Side-chain swaps in a minibinder against a Shewanella DUF2726 domain-containing protein

The surface that the binder covers is an exposed strand edge of the target, together with the helices and loops on either side. The target is a DUF2726 domain-containing protein from Shewanella, possibly a single domain of it, and the binder is a 94-residue minibinder. All structures and outcomes here are model predictions, not experimental results.

Target: MGVNIKLNPEKIANKPVGFFNKLNSIAKGKYNILYGTTMDNIVDIDKTDKPEDAHKHLQHCHLDYVVVDDNSAVKLVITDPQHNTPENNEFIDHSLAEVGIKVIHLAKNQQCDESLIRNSLAA

Starting binder: SLKEKNMTKKEKLEYLKRKIKRFAIKFAGAPKDVKVELELKDGKLKIKVIVKDDNFKVDKYTDEDGNLFIEFQKKKGGIWKRLFILLMSFNLLQ

Structure prediction before any mutation:
């Protein structure tokens, strides 16, 4: 028997540990945050001979947080390496570096230096 | 921006509508003719996103701290798939 799964609004509102609050505090008034997306939603890759295969691969590359400015330009990507295969983590890092987007990896306990985030956004 | 701090409630709703539309088009693959309707009724915000194919929906959630979460979903193979959740400052509505 299949199970129909619906998003529970209260579970989204029950924020994970303090990193989410920290990131939101840094972003408030200046940036917007996309939570729980994949690379196909933020990156266009035009220079490939197999665009359908590249697009499908992007759908499997998970991005925990994407920080965007008022013009909807992506300024920073934050990943939990446990949410991707090692191969996909490498692909994410290299692909985003190629377009000038910095990637910060969350530590095992979902911790990240607040000044690293602020410095990355100030660039 | 500085303009957001001095806007009326009506102007804030219009700004939010335009932002949701922009994010729907840029990050969720909505067509450029997507329409976003917002209504603030009895202190509650309602969001309706209108697309031709009805393969797209947007849901709104608020936490106890007043953070606004806007979940974008697309229907693929008969199943709704979350694309992302947009976090927005609730100050635009107060």
């Amino acid at each position: 028997m299949g199970v129909n799964i619906k998003l529970n609004p209260e579970k989204i509102a029950n924020k994970p540990v303090g990193f989410f609050n920290k990131l939101n505090s840094i972003a408030k008034g200046k940036y917007n945050i996309l939570y729980g997306t994949t690379m196909d939603n933020i990156v266009d890759i035009d220079k490939t001979d197999k665009p359908e295969d590249a697009h499908k691969h992007l759908q499997h590359c998970h991005l925990d947080y994407v920080v965007v400015d008022d013009n909807s330009a992506v300024k920073l990507v934050i990943t939990d390496p446990q949410h991707n295969t090692p191969e996909n983590n490498e692909f994410i890092d290299h692909s985003l570096a190629e377009v000038g987007i910095k990637v910060i990896h969350l530590a095992k306990n979902q911790q990240c230096d607040e000044s690293l985030i602020r410095n990355s956004l100030a660039a | 921006s500085l303009k957001e701090k001095n806007m009326t409630k009506k102007e804030k709703l219009e700004y939010l509508k335009r932002k949701i539309k922009r994010f729907a088009i840029k990050f969720a693959g909505a067509p450029k003719d997507v329409k976003v309707e917002l209504e603030l009724k009895d202190g509650k915000l309602k969001i309706k996103v209108i697309v031709k194919d009805d393969n797209f929906k947007v849901d709104k959630y608020t936490d106890e701290d007043g953070n606004l979460f806007i979940e974008f979903q697309k229907k693929k193979g008969g199943i709704w798939k979350r694309l992302f959740i947009l976090l927005m400052s609730f100050n635009l509505l107060q």

In the starting design, the binder's fifth strand pairs with the target's backbone at Ile33 and Tyr35. Its second helix lays Phe23 and Phe27 against a nonpolar patch around target Leu34 and Val68, while its third and fourth strands reach target Leu7, Pro9, Ile12 and Phe20. Every swap is made in the binder, and each mutant is compared with the template, the best design so far.

With leucine 87 to isoleucine, the predicted hold on the target tightens. Either residue, in the fifth strand, packs against target Phe20 and Ile33 and pairs with the Ile33 backbone. Elsewhere, binder Lys19 gains a salt bridge to target Asp70, and binder Met88 settles against target Asn32. Isoleucine branches at its beta carbon, which favors strands and may steady the pairing. This mutant becomes the template.

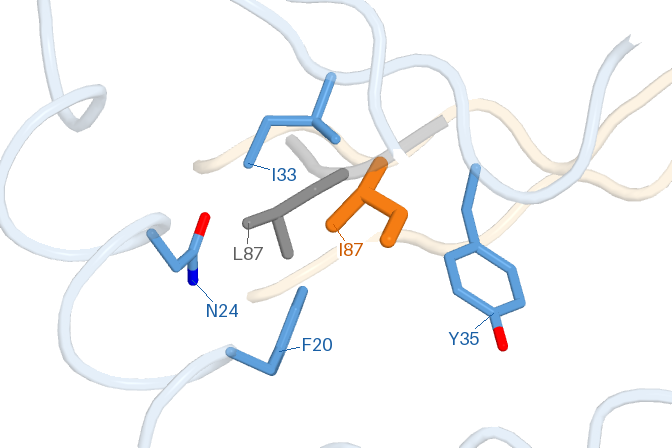
Leucine 87 to isoleucine beside target Phe20, Asn24, Ile33 and Tyr35, with the old side chain gray, the new one orange and target residues blue. Throughout, dashed lines are the polar contacts of just the one model drawn; the description keeps to bonds found in a majority of the models.

With phenylalanine 69 to asparagine applied, predicted binding is greatly reduced. In the template, this fourth-strand ring only grazes target Ala13 and Phe20. Asparagine merely brushes target Lys15, and binder Tyr61 loses its packing on target Pro9. Such light contacts hardly explain the drop, so the ring may also support the binder's own sheet.

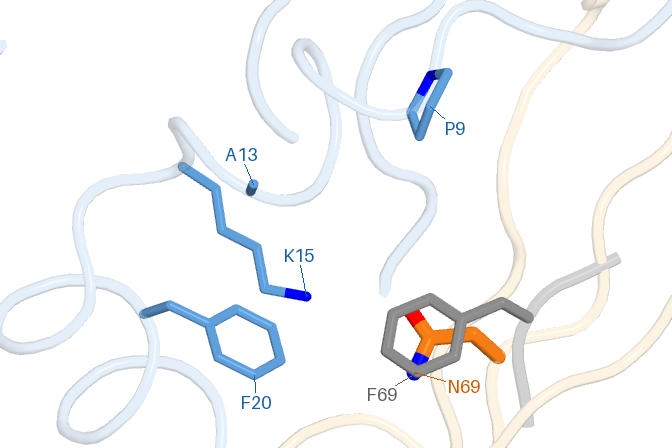
Phenylalanine 69 to asparagine near target Pro9, Ala13, Lys15 and Phe20.

The binder bearing methionine 88 to threonine falls far below the template in predicted binding. Methionine rests on target Asn32, whereas threonine makes hydrogen bonds and packing contacts across target Ala27 to Asn32. The pose shifts, and despite some new packing, binder Phe23 leaves target Leu34, Asn67 releases target Asn24, and Leu83 releases target Thr37. The new bonds apparently fail to repay those losses.

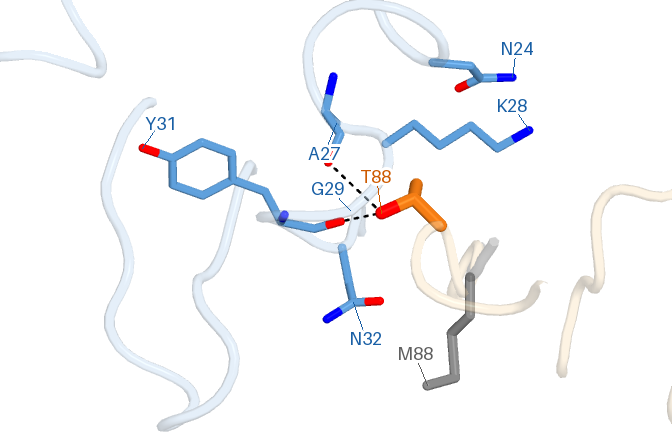
Methionine 88 to threonine near target Ala27, Lys28, Gly29, Tyr31 and Asn32.

With phenylalanine 23 to leucine and leucine 83 to tyrosine, the modelled hold loosens. The helix's Phe23 covers target Asn32, Leu34 and Val68, but the smaller leucine reaches only Asn32 and Ser72. Binder Leu86 also leaves target Leu34. In the fifth strand, Tyr83 keeps the backbone hydrogen bond to target Thr37 but trades the one to Asn41 for packing. Either swap could be responsible.

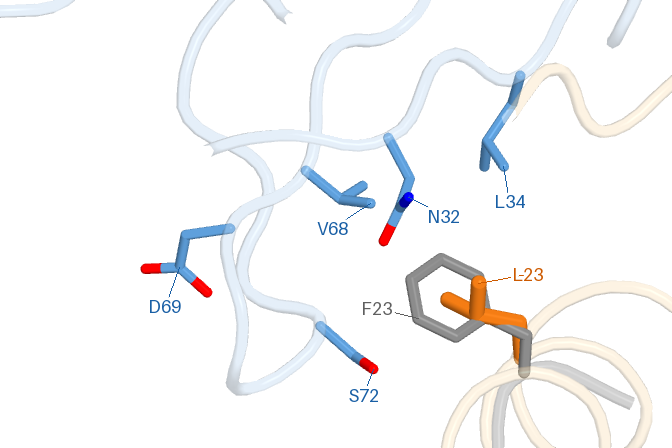
Phenylalanine 23 to leucine near target Asn32, Leu34, Val68 and Ser72.

With isoleucine 79 to phenylalanine applied, binding is presumably maintained. Neither side chain at this fifth-strand position touches the target consistently, so the ring seems to add nothing to the interface. The template is retained.

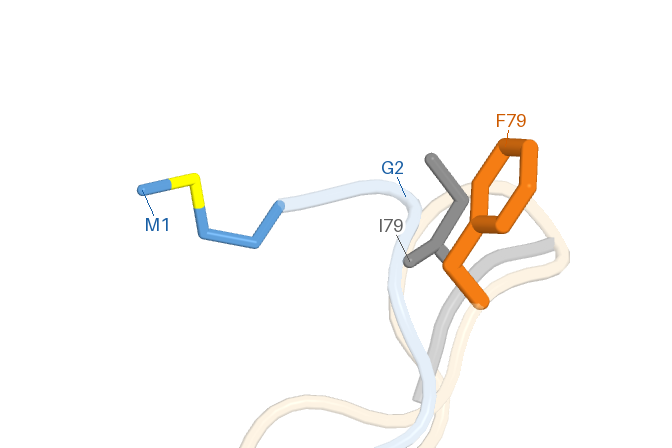
Isoleucine 79 to phenylalanine with target Met1 and Gly2.

The binder bearing phenylalanine 84 to leucine is predicted to perform like the template. The fifth-strand ring lies on target Leu34 and Thr37, while leucine retains only Thr37. Binder Phe23 and Leu86 also lose Leu34, and Phe23 picks up target Ser72. Thinner packing on Leu34 therefore need not be costly in itself. The swap is not kept.

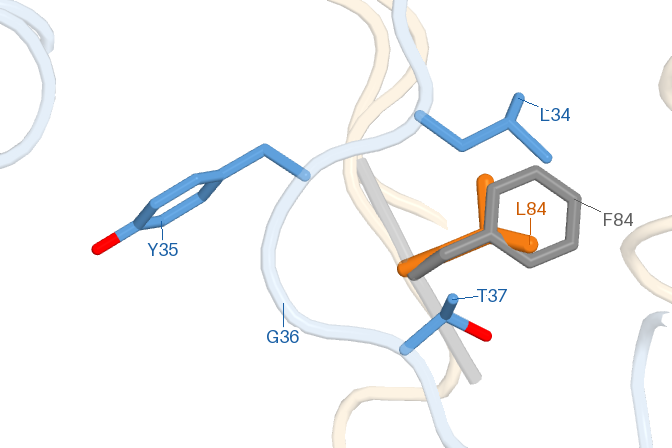
Phenylalanine 84 to leucine beside target Leu34, Tyr35, Gly36 and Thr37.

With leucine 83 to histidine, the computed hold loosens sharply. The backbone of Leu83 hydrogen-bonds to target Thr37 and Asn41, but histidine only skims these residues and Gly36. The polar ring probably unseats this stretch of strand, showing that a side chain can matter even where the backbone makes the bonds.

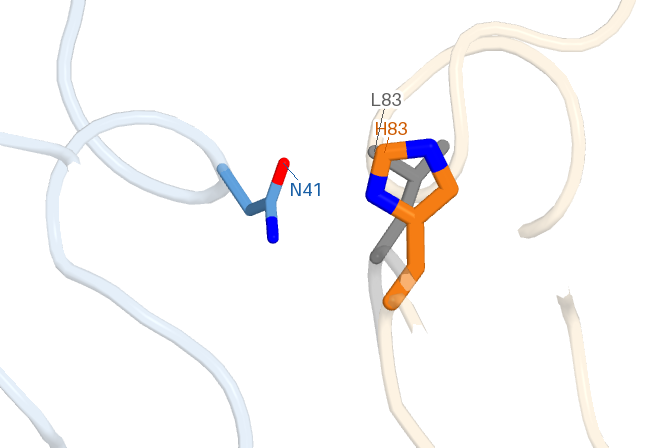
Leucine 83 to histidine beside target Asn41.

With phenylalanine 69 to methionine and isoleucine 87 to methionine applied, binding is presumably reduced. Met69 has only a faint contact with target Ile12, and Met87 preserves the isoleucine's packing and backbone pairing. Binder Lys19 loses its salt bridge to target Asp70, and Lys19 and Leu86 replace Met88 against target Asn32. Flexible side chains may seat the sheet less firmly, though this mutant cannot separate the swaps.

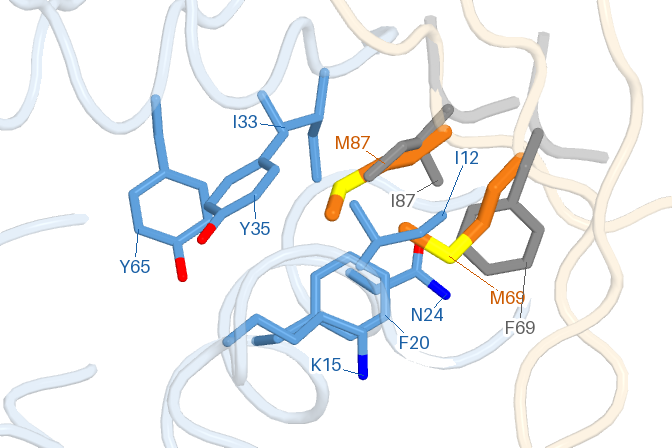
Isoleucine 87 to methionine and phenylalanine 69 to methionine near target Ile12, Lys15, Phe20, Ile33 and Tyr35.

The binder bearing isoleucine 87 to serine and methionine 88 to tyrosine is predicted to underperform the template by a wide margin. Serine keeps the backbone pairing, touches target Tyr35 and hydrogen-bonds to target Asn24, which binder Asn67 releases. It no longer packs on target Phe20 or Ile33, and Tyr88 scarcely reaches target Asn32. Lost nonpolar packing at either position is a plausible cause.

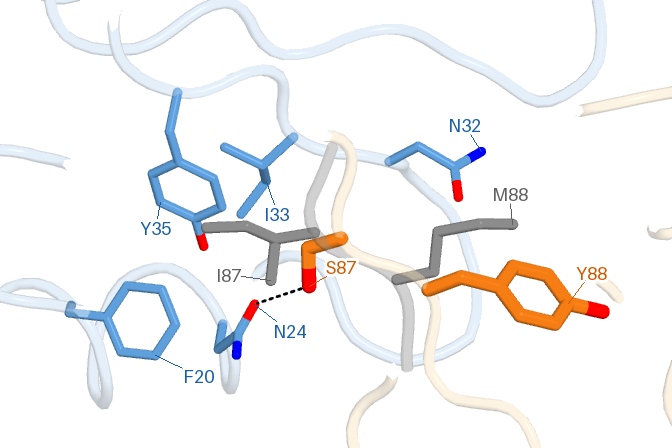
Isoleucine 87 to serine and methionine 88 to tyrosine near target Phe20, Asn24, Asn32, Ile33 and Tyr35.

With isoleucine 87 to methionine alone, the predicted hold loosens. Methionine still pairs with the target's Ile33 backbone and covers Phe20, but its side chain moves from Ile33 to Asn24. Binder Asn67 loses its bond to Asn24, and Lys19 replaces Met88 on target Asn32. This swap could thus account for the earlier double-methionine result, and it suggests that shape matters here beyond nonpolar character.

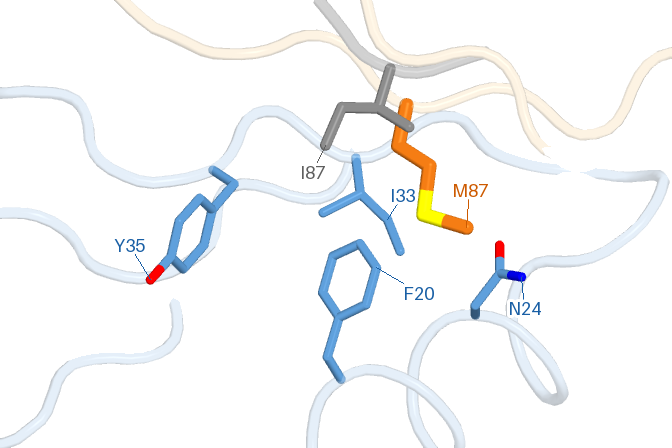
Isoleucine 87 to methionine beside target Phe20, Asn24, Ile33 and Tyr35.

With lysine 76 to asparagine applied, binding is expected to be maintained. The fourth-strand lysine passes loosely by target Asp40 and Gln59, and asparagine makes no lasting contact. Binder Phe69 gains packing on target Leu7. The charge appears dispensable, and the template stays.

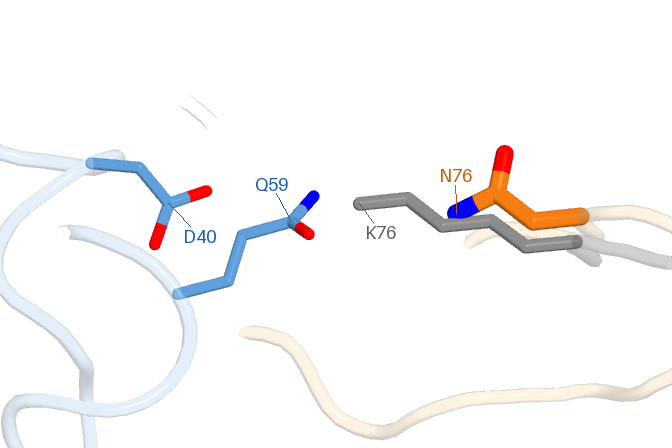
Lysine 76 to asparagine near target Asp40 and Gln59.

The binder bearing phenylalanine 23 to leucine and isoleucine 85 to arginine trails the template in predicted binding. Leu23 retains only target Asn32. Arg85, in the fifth strand, still pairs with and lies against target Tyr35 but gives up the isoleucine's contact with Leu7. Binder Ile87 gains Tyr35, while Tyr61, Asn67 and Leu86 lose contacts. Both swaps shed nonpolar packing, so either may contribute.

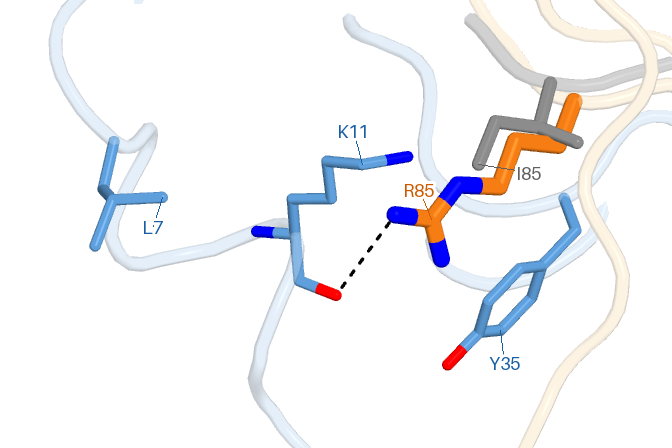
Isoleucine 85 to arginine near target Leu7, Lys11 and Tyr35.

With phenylalanine 23 to isoleucine and leucine 86 to phenylalanine, the modelled hold weakens drastically. In the template, both the helix's Phe23 and the fifth strand's Leu86 press on target Leu34. The mutant has no reliable placement on the target, so its contacts cannot be read. Reshaping both neighbors at once may spoil the fit between helix and strand.

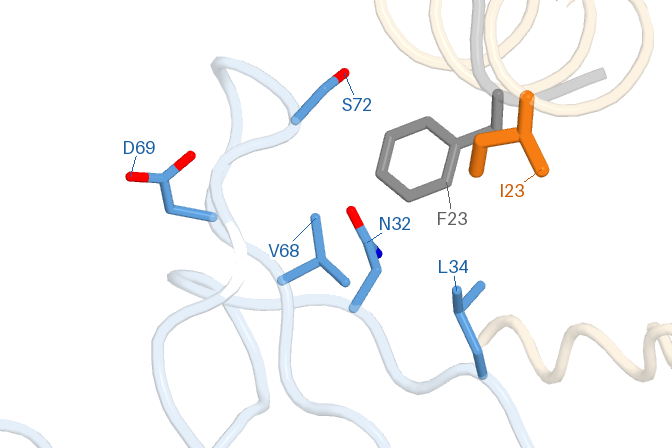
Phenylalanine 23 to isoleucine, overlaid on the template's pose, near target Asn32, Leu34, Val68 and Ser72.

With leucine 83 to isoleucine applied, binding is presumably enhanced. The backbone hydrogen bonds to target Thr37 and Asn41 persist, and the side chain now packs on Asn41. As at position 87, a compact, beta-branched residue may help hold the strand in its binding shape. This mutant becomes the template.

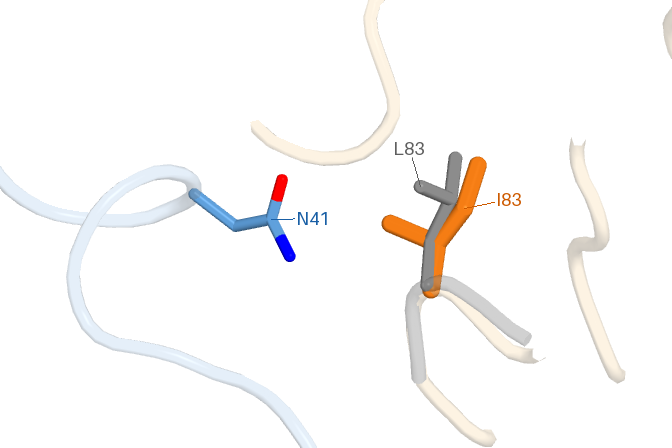
Leucine 83 to isoleucine beside target Asn41.

The binder bearing isoleucine 79 to phenylalanine, now on the updated template, matches that template in predicted binding. Again, neither residue holds a contact with the target, and the swap is left out.

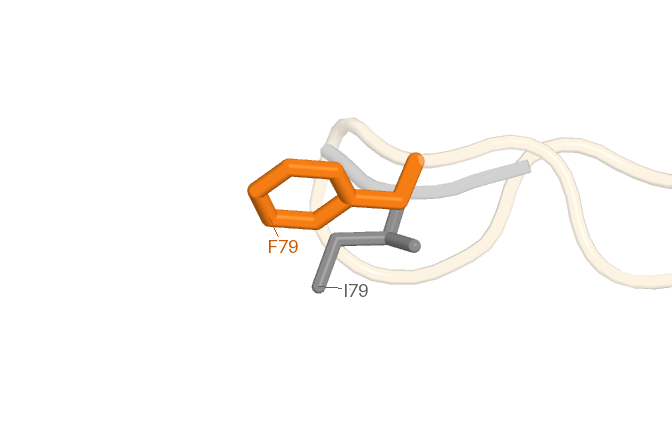
Isoleucine 79 to phenylalanine, with no target residue close enough to be drawn.

With aspartate 65 to tryptophan and arginine 82 to tyrosine, the computed hold loosens greatly. The loop's Asp65 grazes target Lys28, while tryptophan finds no stable partner. In the fifth strand, Arg82 lightly touches target Ile5, Tyr35 and Gly36, whereas tyrosine hydrogen-bonds to the Tyr35 backbone and packs on Gly36. Neighboring Ile83, however, loses its grip on target Thr37 and Asn41. That loss may explain the drop, although neither swap is tested alone.

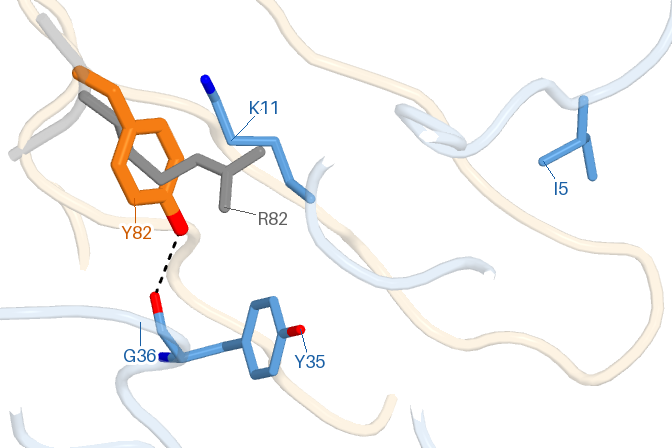
Arginine 82 to tyrosine near target Ile5, Lys11, Tyr35 and Gly36.

With tyrosine 61 to isoleucine and isoleucine 87 to tryptophan applied, predicted binding is reduced. The third-strand tyrosine lies on target Lys6 and Leu7, and isoleucine keeps only Leu7. Trp87 preserves the existing contacts and adds target Asn24, but binder Leu86 leaves target Leu34. Too little bulk at 61 or too much at 87 could be the cause.

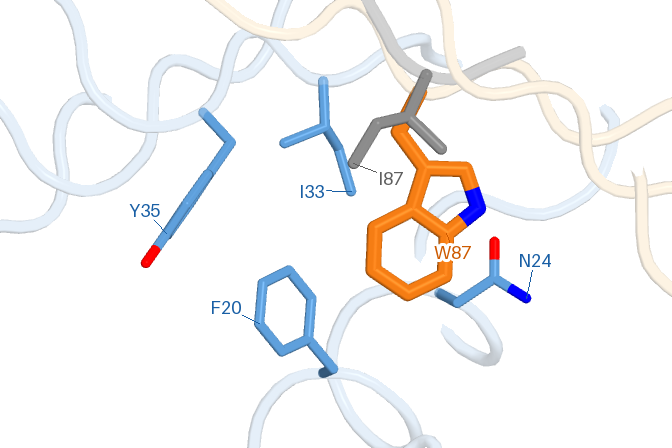
Isoleucine 87 to tryptophan beside target Phe20, Asn24, Ile33 and Tyr35.

The binder bearing isoleucine 47 to valine and lysine 60 to threonine is predicted to outperform the template. These positions, in the second and third strands, have no persistent target contact before or after, and binder Ile83 even loses its bond and packing with target Asn41. The contacts do not explain the gain, which may arise within the binder's own sheet. Both swaps are kept.

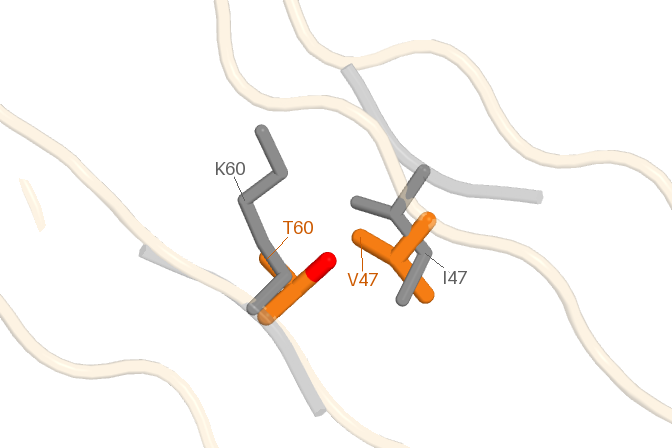
Isoleucine 47 to valine and lysine 60 to threonine, with no target residue near enough to be drawn.

This last mutant, carrying Val47, Thr60, Ile83 and Ile87, is the best design overall. Its interface is modelled with confidence, and its predicted binding is far better than that of the starting design.

Final binder: SLKEKNMTKKEKLEYLKRKIKRFAIKFAGAPKDVKVELELKDGKLKVKVIVKDDNFKVDTYTDEDGNLFIEFQKKKGGIWKRIFILIMSFNLLQ

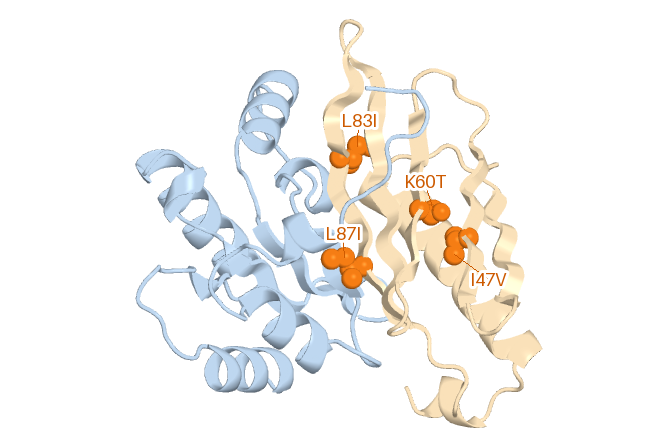
The final complex, with the target pale blue, the binder pale orange and side chains that differ from the start as orange spheres.

On this target, the predictions favor a binder strand that pairs with Ile33 and Tyr35 and stays bonded to Thr37. Isoleucine is the preferred residue among those tried at binder positions 83 and 87, the latter covering target Phe20 and Ile33. The best design also retains nonpolar Ile85 on target Leu7, Ile12 and Tyr35, Met88 on target Asn32, and aromatic Phe69 on target Ile12 and Phe20. From the helix, Phe23 and Phe27 cover target Leu34 and Val68, bordered by polar contacts from Lys19, Arg22 and Lys26 to target Asp70 and Ser72. Support for Phe23 and Ile85 comes only from paired swaps, and these other helix residues are never varied.

The predictions tolerate the swaps tried at binder positions 76, 79 and 84. They disfavor histidine at 83, methionine at 87, asparagine at 69 and threonine at 88, and they caution against new contacts gained at the expense of the strand's existing backbone bonds to target Thr37.